# Side-chain changes in a minibinder against Nodulation protein S

Nodulation protein S of Bradyrhizobium diazoefficiens is a methyltransferase involved in making Nod factors. The site considered here spans helices and loops, with aromatic side chains set among charged ones. All structures and binding outcomes described below are computed predictions rather than measurements.

Target sequence: MTQDENHQLLERELAVDDPWRLDTSAFEQQRYAQMLRMSRRDGDAASALEVGCAAGAFTEMLAPLCERLTVVDVMPQAIERTRLRTGKWSHISWVTCDIQRFSTTEQFDLIVVAEVLYYLRDVVEMHAAIRNLVSMLAPDETLIFGSARDEICQRWGHAAGAETVIALFNESLSEIERRHCCTGSASEDCLIVRFLKPGGASAQSNAGH

Starting binder, 63 residues: ELTAFQKVMVAFREGEATFSLVDGELVLKTDDPEIQELFEENKDDLRSYLSRTGRLYDLPVYR

Here is the predicted structure of the unmutated complex.
Amino acid sequence: MTQDENHQLLERELAVDDPWRLDTSAFEQQRYAQMLRMSRRDGDAASALEVGCAAGAFTEMLAPLCERLTVVDVMPQAIERTRLRTGKWSHISWVTCDIQRFSTTEQFDLIVVAEVLYYLRDVVEMHAAIRNLVSMLAPDETLIFGSARDEICQRWGHAAGAETVIALFNESLSEIERRHCCTGSASEDCLIVRFLKPGGASAQSNAGH
Amino acid sequence: ELTAFQKVMVAFREGEATFSLVDGELVLKTDDPEIQELFEENKDDLRSYLSRTGRLYDLPVYR
């Protein structure tokens, strides 16, 4: 291992102290608390999917609520950082993959996707990713979505944000609960939504029409 | 027409500006005083974006 590689490893270990101040940010604490509350169930999720793991803060909160957890992120550094942070858990599967390409025969009883979909090039790609996520959600089960709002994402240079994506999810899922997490800062603002996938009976009757 | 946020991010992406964390605060280094000013006026927005999207965790960290 070279001197530069040793230096990089030391910087990563120092970052474990939360030098990004995520644990002291009122906005991030509020956002994660709502996501976690919406993820809770009677009993553990049998199989959960988290799309986008950032620093792994939410992954660490979610892991004890699931019998199996699959974490998908396009960034290998995010996967590695989160894997190290959650090393005490043995039930997490790690996938470095674009969510547009991620495919599995597994049906999840909980999907969490936050601060990810506005990275997609346009609304057509957002819609395709949404259909893919819905296809992997088991009937009668829950998807938690979180995102900065449309106006904010557009200021950032993205095509759309939360309101647009929520409308697309509502084509296939039922919106059960919506929370607006915000502070006095224009930059600290997001919507968090709990969706329910209609049961198989509803889907079967729609196909019969 | 680019927003102030986008101008700073373009400079970062093109290697004309760099981000780091110093004692938990986002710091930009650039030779362009207009980019520096846009950063100072938009620092909270930039920090929030980098944090939510996971890019904050890849920055050099200093105390």
């Amino acid at each position: 291992m070279t001197q530069d590689e040793n230096h990089q490893l030391l910087e990563r270990e120092l970052a474990v102290d939360d030098p990004w101040r995520l644990d002291t940010s009122a906005f991030e604490q509020q956002r994660y608390a709502q996501m976690l509350r919406m993820s809770r169930r009677d009993g553990d999720a049998a199989s959960a999917l988290e799309v986008g793991c950032a620093a792994g803060a939410f992954t660490e909160m979610l892991a004890p609520l699931c019998e199996r957890l699959t974490v998908v992120d396009v960034m290998p550094q995010a996967i590695e950082r989160t894997r190290l942070r959650t090393g005490k858990w043995s039930h997490i599967s790690w996938v470095t993959c674009d969510i547009q390409r991620f495919s599995t025969t597994e049906q999840f009883d909980l999907i969490v996707v936050a601060e990810v979909l506005y990275y997609l090039r346009d609304v057509v790609e957002m819609h395709a990713a949404i259909r893919n996520l819905v296809s992997m959600l088991a009937p009668d089960e829950t998807l938690i979505f979180g995102s900065a709002r449309d106006e904010i994402c557009q200021r950032w240079g993205h095509a759309a944000g939360a309101e647009t994506v929520i409308a697309l999810f509502n084509e296939s899922l039922s919106e059960i609960e919506r929370r607006h997490c915000c502070t006095g800062s224009a930059s600290e603002d997001c919507l968090i939504v709990r969706f329910l996938k209609p049961g198989g009976a509803s889907a079967q009757s729609n196909a019969g029409h | 027409e680019l927003t102030a946020f986008q101008k700073v991010m373009v400079a970062f992406r093109e290697g004309e500006a760099t981000f780091s964390l110093v004692d938990g605060e986002l710091v930009l280094k650039t030779d362009d005083p207009e980019i520096q000013e846009l950063f100072e006026e938009n620092k909270d927005d930039l920090r929030s974006y980098l944090s939510r999207t996971g890019r904050l965790y890849d920055l050099p960290v200093y105390r």

The binder's N-terminus and first helix meet target R155, W156 and G157. Its second helix lies across the site, and the following loop reaches target W20 and R81. Each trial is made on the running best, initially the starting binder, and changes carry forward only where stated.

Trial 1. The change is D to Y at position 23, a binder loop residue whose backbone hydrogen-bonds to target R21. Per the prediction, it appears to be neutral. The tyrosine lies against target L9, R12 and E13 in a shifted pose, so new packing may simply offset the lost bond.

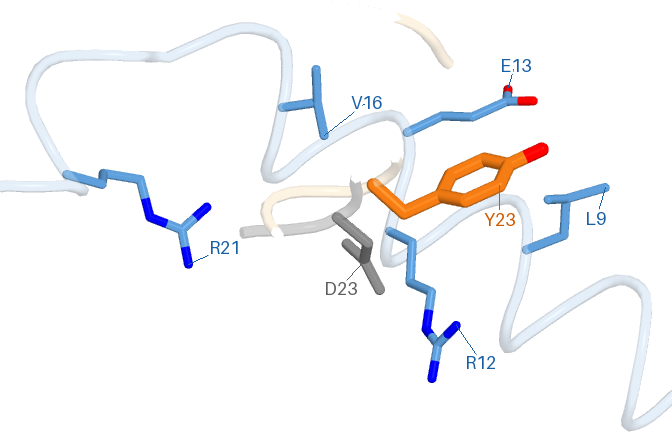
D to Y at position 23, with the old side chain gray, the new one orange, and target L9, R12, E13 and R21 blue. In every panel, a dashed line is a polar contact in that particular model; the text goes by what most predictions agree on, which may be fewer bonds.

Trial 2. Binder T3, just before the first helix, rests on target R155 and hydrogen-bonds to its backbone. The binder carrying T to Y at position 3 is predicted to underperform the running best. Tyrosine keeps the packing but loses the bond, and the second helix loses bonds to target S187 and D189, suggesting that the ring disturbs the fit.

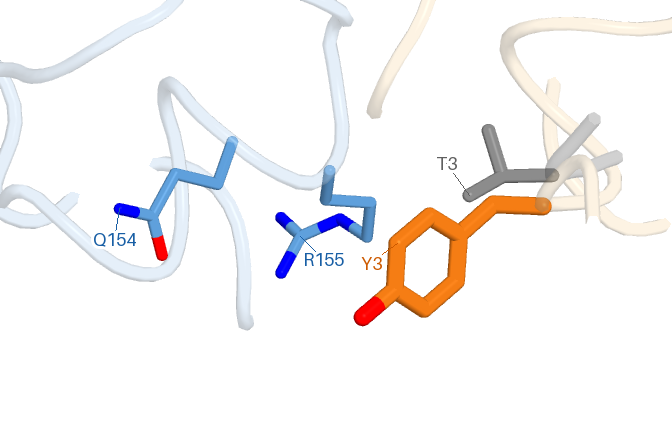
T to Y at position 3, beside target Q154 and R155.

Trial 3. Binder Q6, in the first helix, touches target G157. With Q to L at position 6 in place, predicted binding falls sharply. Leucine still touches G157, but binder T3, T53 and G54 lose hydrogen bonds to the target. A polar amide probably suits this stretch of target backbone better than a branched hydrocarbon.

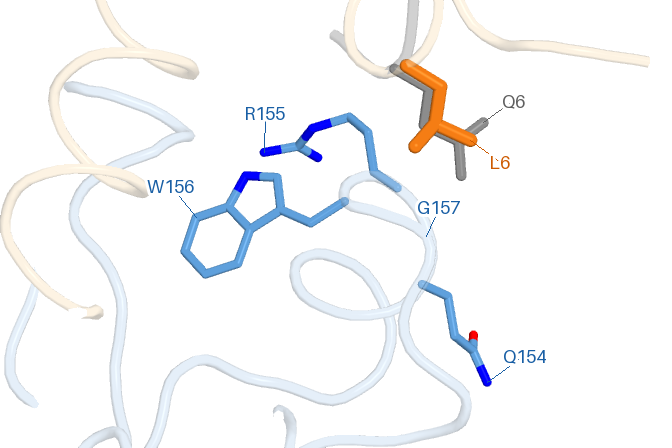
Q to L at position 6, beside target Q154 through G157.

Trial 4. Binder S51, in the second helix, only grazes target L22 and E28. Once S to R at position 51 is made, binding is expected to increase slightly. Arginine reaches E28 and forms a salt bridge with target E188, a plausible benefit of a long cation near acidic residues. The change is kept.

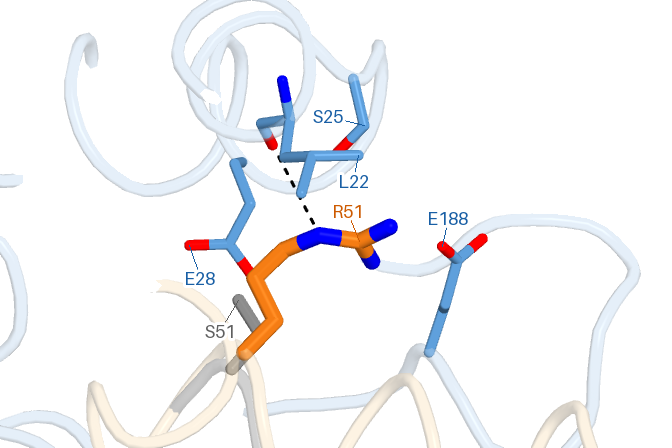
S to R at position 51, with target L22, S25, E28 and E188.

Trial 5. This trial combines A to P at position 4, V to S at position 27 and D to Y at position 58. Of these binder residues, only loop residue D58 steadily engages the target, through a salt bridge to R81. Per the prediction, the set appears to compromise binding. Y58 contacts target M75, Q77, A78 and R81 and bonds to the backbone of A54. The lost charge pair may matter, but so may proline in a helix or serine in a strand.

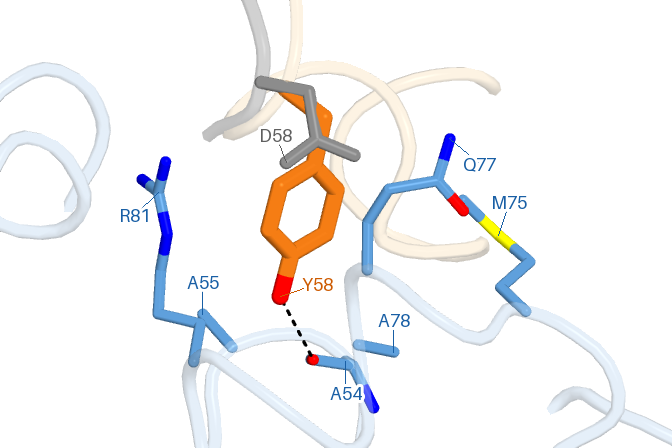
D to Y at position 58, with target A54, M75, Q77, A78 and R81.

Trial 6. The changes are L to V at position 21, T to L at position 53 and Y to F at position 57. Binder L21 has no steady partner, T53 in the second helix hydrogen-bonds to target Y119, and loop residue Y57 touches target L22, D23, A55 and R81. This variant underperforms the running best in modelled binding. L53 touches Y119 without bonding, and F57 meets target W20 and A55. Losing either hydroxyl could contribute, though no change is isolated.

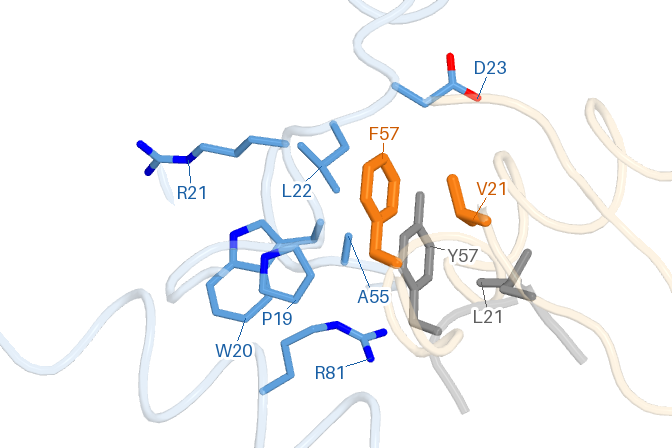
Y to F at position 57 and L to V at position 21, with target W20, L22, A55 and R81.

Trial 7. Binder L50, V61 and Y62 make no lasting target contact. With L to M at position 50, V to L at position 61 and Y to F at position 62, predicted binding stays level. M50 remains unengaged, while L61 reaches target E13 and W20 and F62 reaches target M1. These contacts from the binder's tail seem to add little.

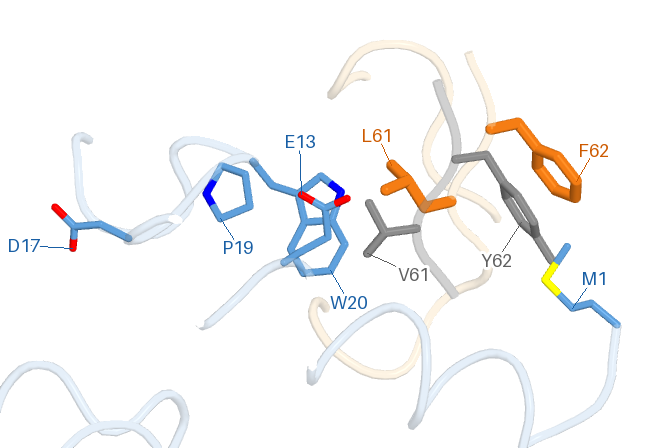
V to L at position 61 and Y to F at position 62, with target M1, E13 and W20.

Trial 8. The changes are F to V at position 5, R to F at position 52 and Y to K at position 62. Binder F5 leans on target W156, and Y62 is free. R52, in the second helix, pairs with target E115, touches F27 and W156, and bonds to the backbone of S187 and D189. Binding is expected to decrease. The pose shifts, V5 stays on W156, and F52 fills a similar site without arginine's polar bonds. Those losses or the smaller residue at position 5 could be responsible.

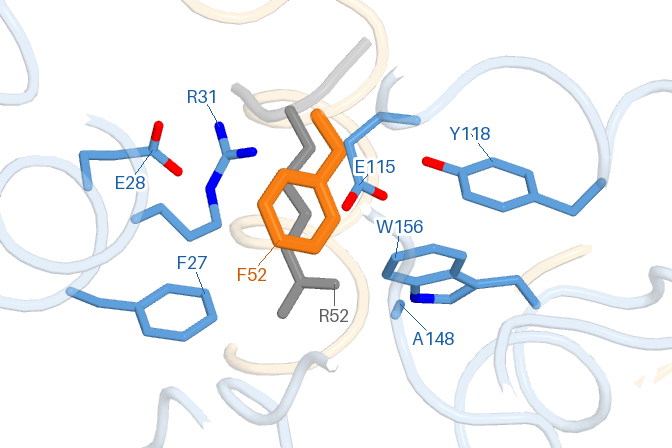
R to F at position 52, with target F27, R31, E115, A148 and W156.

Trial 9. The change is L to I at position 21, a binder strand residue without steady target contact. Per the prediction, it appears to boost binding slightly, and it is kept. Isoleucine also stays off the target, while binder R47, R51 and R52 gain contacts with target D23, S25 and A148, respectively. Any benefit is probably indirect.

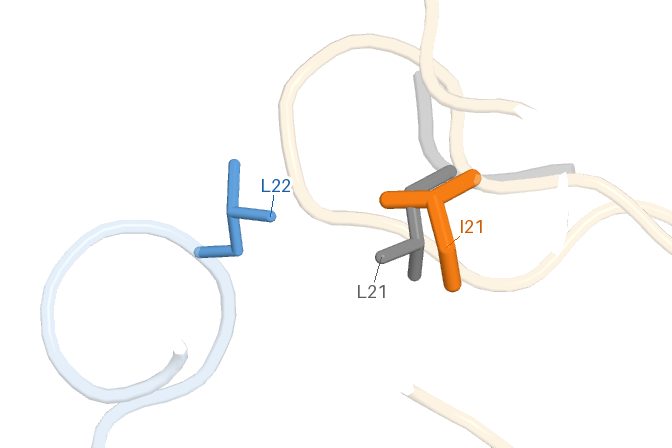
L to I at position 21, with target L22.

Trial 10. Binder F5, in the first helix, rests against target W156. The binder carrying F to V at position 5 alone is predicted to bind less well than the running best. Valine touches target R155 and W156, but binder Q6 and D45 lose their existing hydrogen bonds to those residues. In this setting, the ring may help hold its neighbors in position.

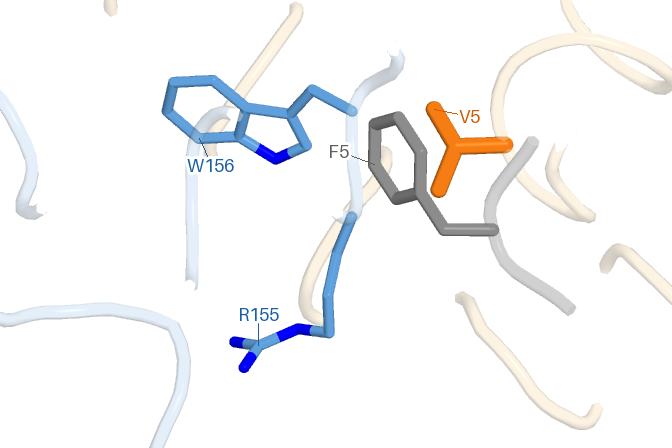
F to V at position 5, beside target R155 and W156.

Trial 11. Binder Y49, in the second helix, sits among target Y119, W156 and H158 and hydrogen-bonds to H158. With Y to F at position 49 in place, computed binding falls steeply. Phenylalanine keeps aromatic neighbors but loses H158. Since only a hydroxyl is removed, its bond is the likely cause.

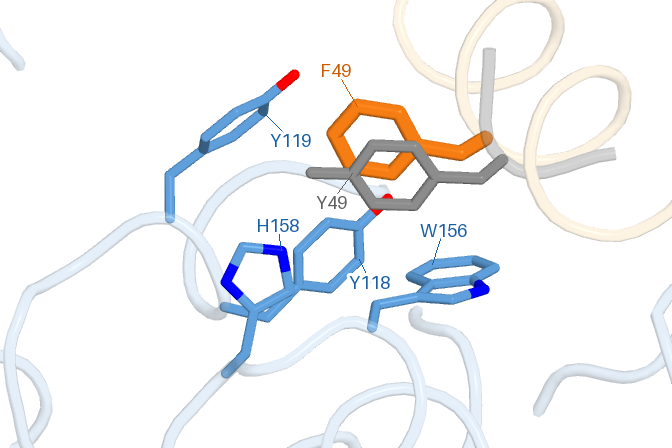
Y to F at position 49, with target Y118, Y119, W156 and H158.

Trial 12. The changes are R to H at position 47, T to L at position 53 and Y to W at position 57. Binder R47 forms a salt bridge with target D23, T53 bonds to target Y119, and Y57 touches target A55 and R81. Binding is expected to decrease relative to the running best. H47 disengages and L53 loses the hydrogen bond, while W57 spreads over target L14, D18, L22, D23 and R81. The broader packing may not repay the polar losses, though the effects cannot be separated.

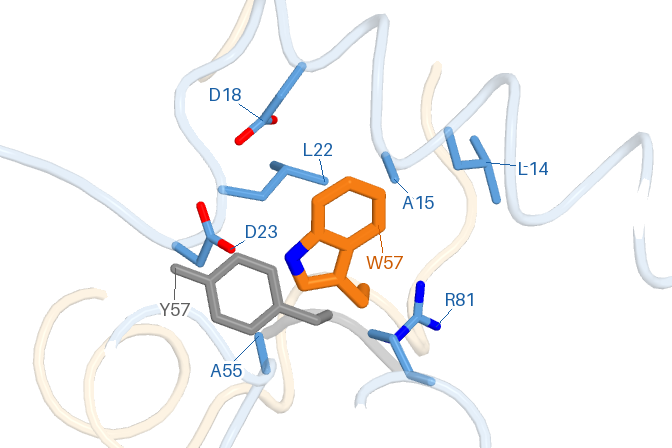
Y to W at position 57, with target L14, D18, L22, D23 and R81.

Trial 13. This trial combines T to V at position 3, F to V at position 5 and R to E at position 55. Binder T3 bonds to the backbone of target R155, F5 touches target W156, and loop residue R55 touches target M75. Per the prediction, the set appears to boost binding, and all three are kept. In a shifted pose, V3 meets target G157, V5 stays on W156, and E55 has no steady partner. Binder Q6 now bonds to the W156 backbone, and S48 to target S187. Because V5 alone is unfavorable, its companions probably permit a different fit, but neither can be credited individually.

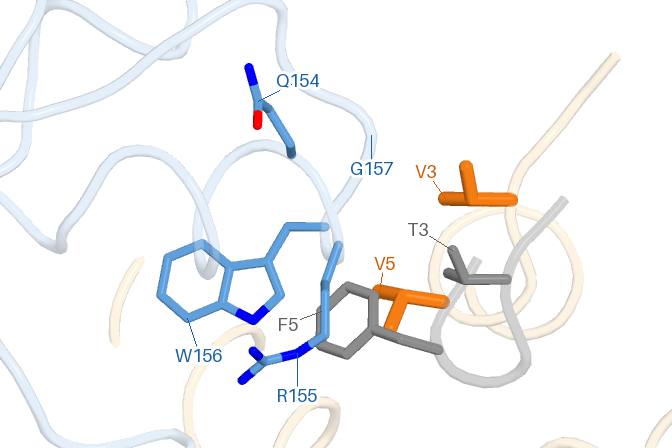
T to V at position 3 and F to V at position 5, beside target Q154 through G157.

Trial 14. Binder R51 now touches only target E28. The binder carrying R to S at position 51 matches the running best in predicted binding. Serine hydrogen-bonds to E28, and with the bridge to target E188 already absent, arginine presumably has little advantage left.

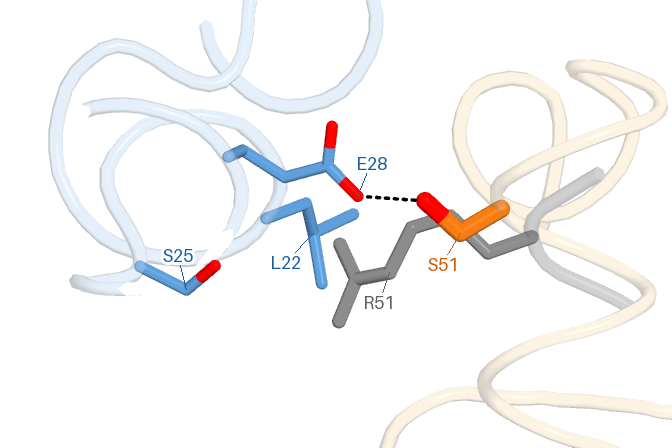
R to S at position 51, with target L22, S25 and E28.

Trial 15. Binder D45, in the second helix, forms a salt bridge with target R155 and a hydrogen bond with W156. With D to W at position 45 in place, predicted binding falls sharply, and the binder can no longer be placed reliably. A bulky, neutral ring probably cannot replace the carboxylate's paired interactions.

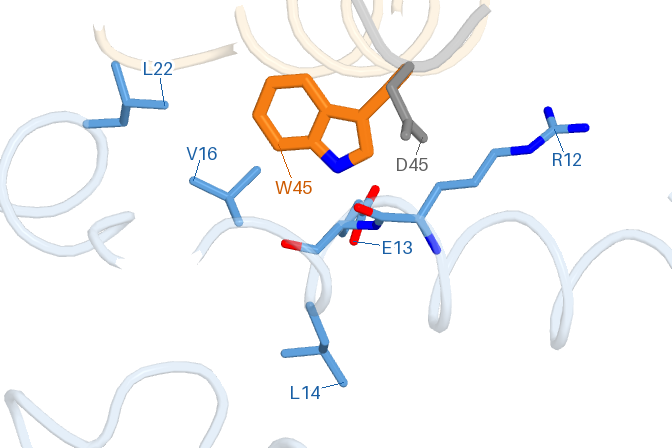
D to W at position 45, with the old binder laid onto the new pose and target R12, E13, L14, V16 and L22 drawn.

Trial 16. Binder Y49 still bonds to target H158 in the current pose. Once Y to F at position 49 is made here, binding is expected to decrease. The ring retains target Y119 and W156 but again loses H158, supporting a role for the hydroxyl in both poses.

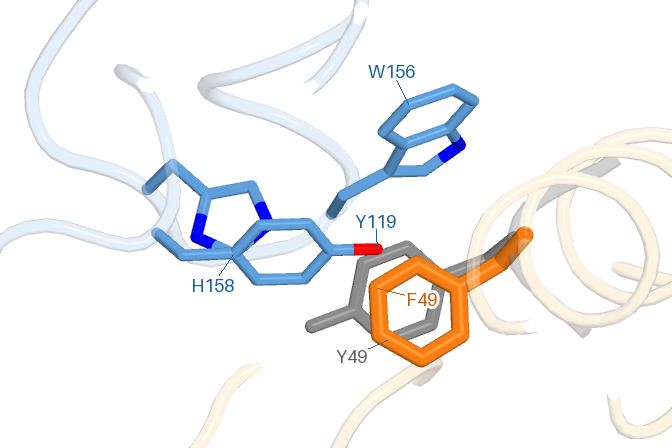
Y to F at position 49, with target Y119, W156 and H158.

Trial 17. The change is R to M at position 52, where the binder's arginine bridges target E28 and E115 and touches W156, but lies near the like charge of target R31. Per the prediction, it appears to be neutral. Methionine contacts R31, E115 and W156 as the pose shifts. Retained packing and relief of repulsion may balance the lost salt bridges.

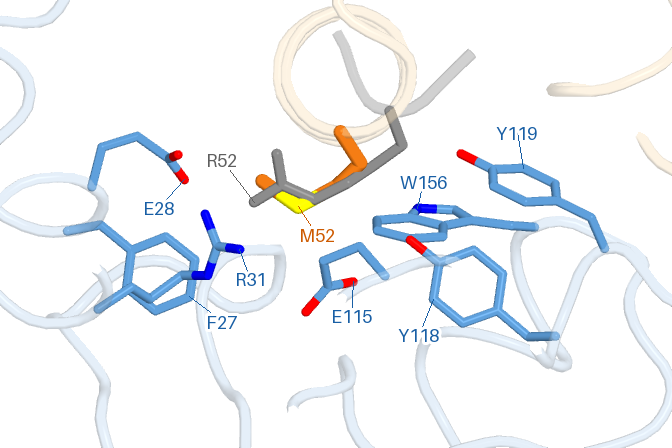
R to M at position 52, with target E28, R31, E115 and W156.

The best design overall is that of trial 13, predicted to bind far better than the start. It carries T to V at position 3, F to V at position 5, L to I at position 21, S to R at position 51 and R to E at position 55.

Final binder: ELVAVQKVMVAFREGEATFSIVDGELVLKTDDPEIQELFEENKDDLRSYLRRTGELYDLPVYR

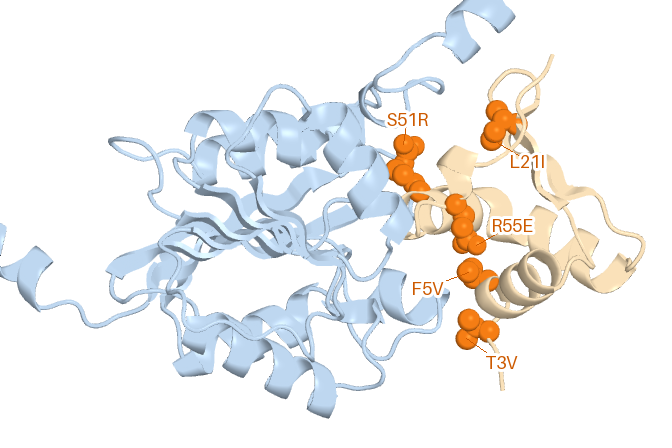
The final complex, with the target pale blue, the binder pale orange and side chains that differ from the start as orange spheres.

The predictions favor a binder that meets target R155 through H158 with well-placed polar groups: aspartate at position 45 for R155 and W156, tyrosine at 49 for H158, and glutamine at 6 for the backbone. With less certainty, since the evidence comes from combined changes, they favor threonine at 53 beside target Y119, tyrosine at 57 against target A55 and R81, and aspartate at 58 paired with R81. Valines at binder positions 3 and 5 are favored as a set with glutamate at 55. In the final pose, position 51 accepts arginine or serine, and position 52 accepts a long, flexible arginine or methionine. The predictions disfavor large rings at positions 3 and 45, valine introduced alone at 5, and nonpolar replacements at 6 and 49, even when packing against the target is preserved.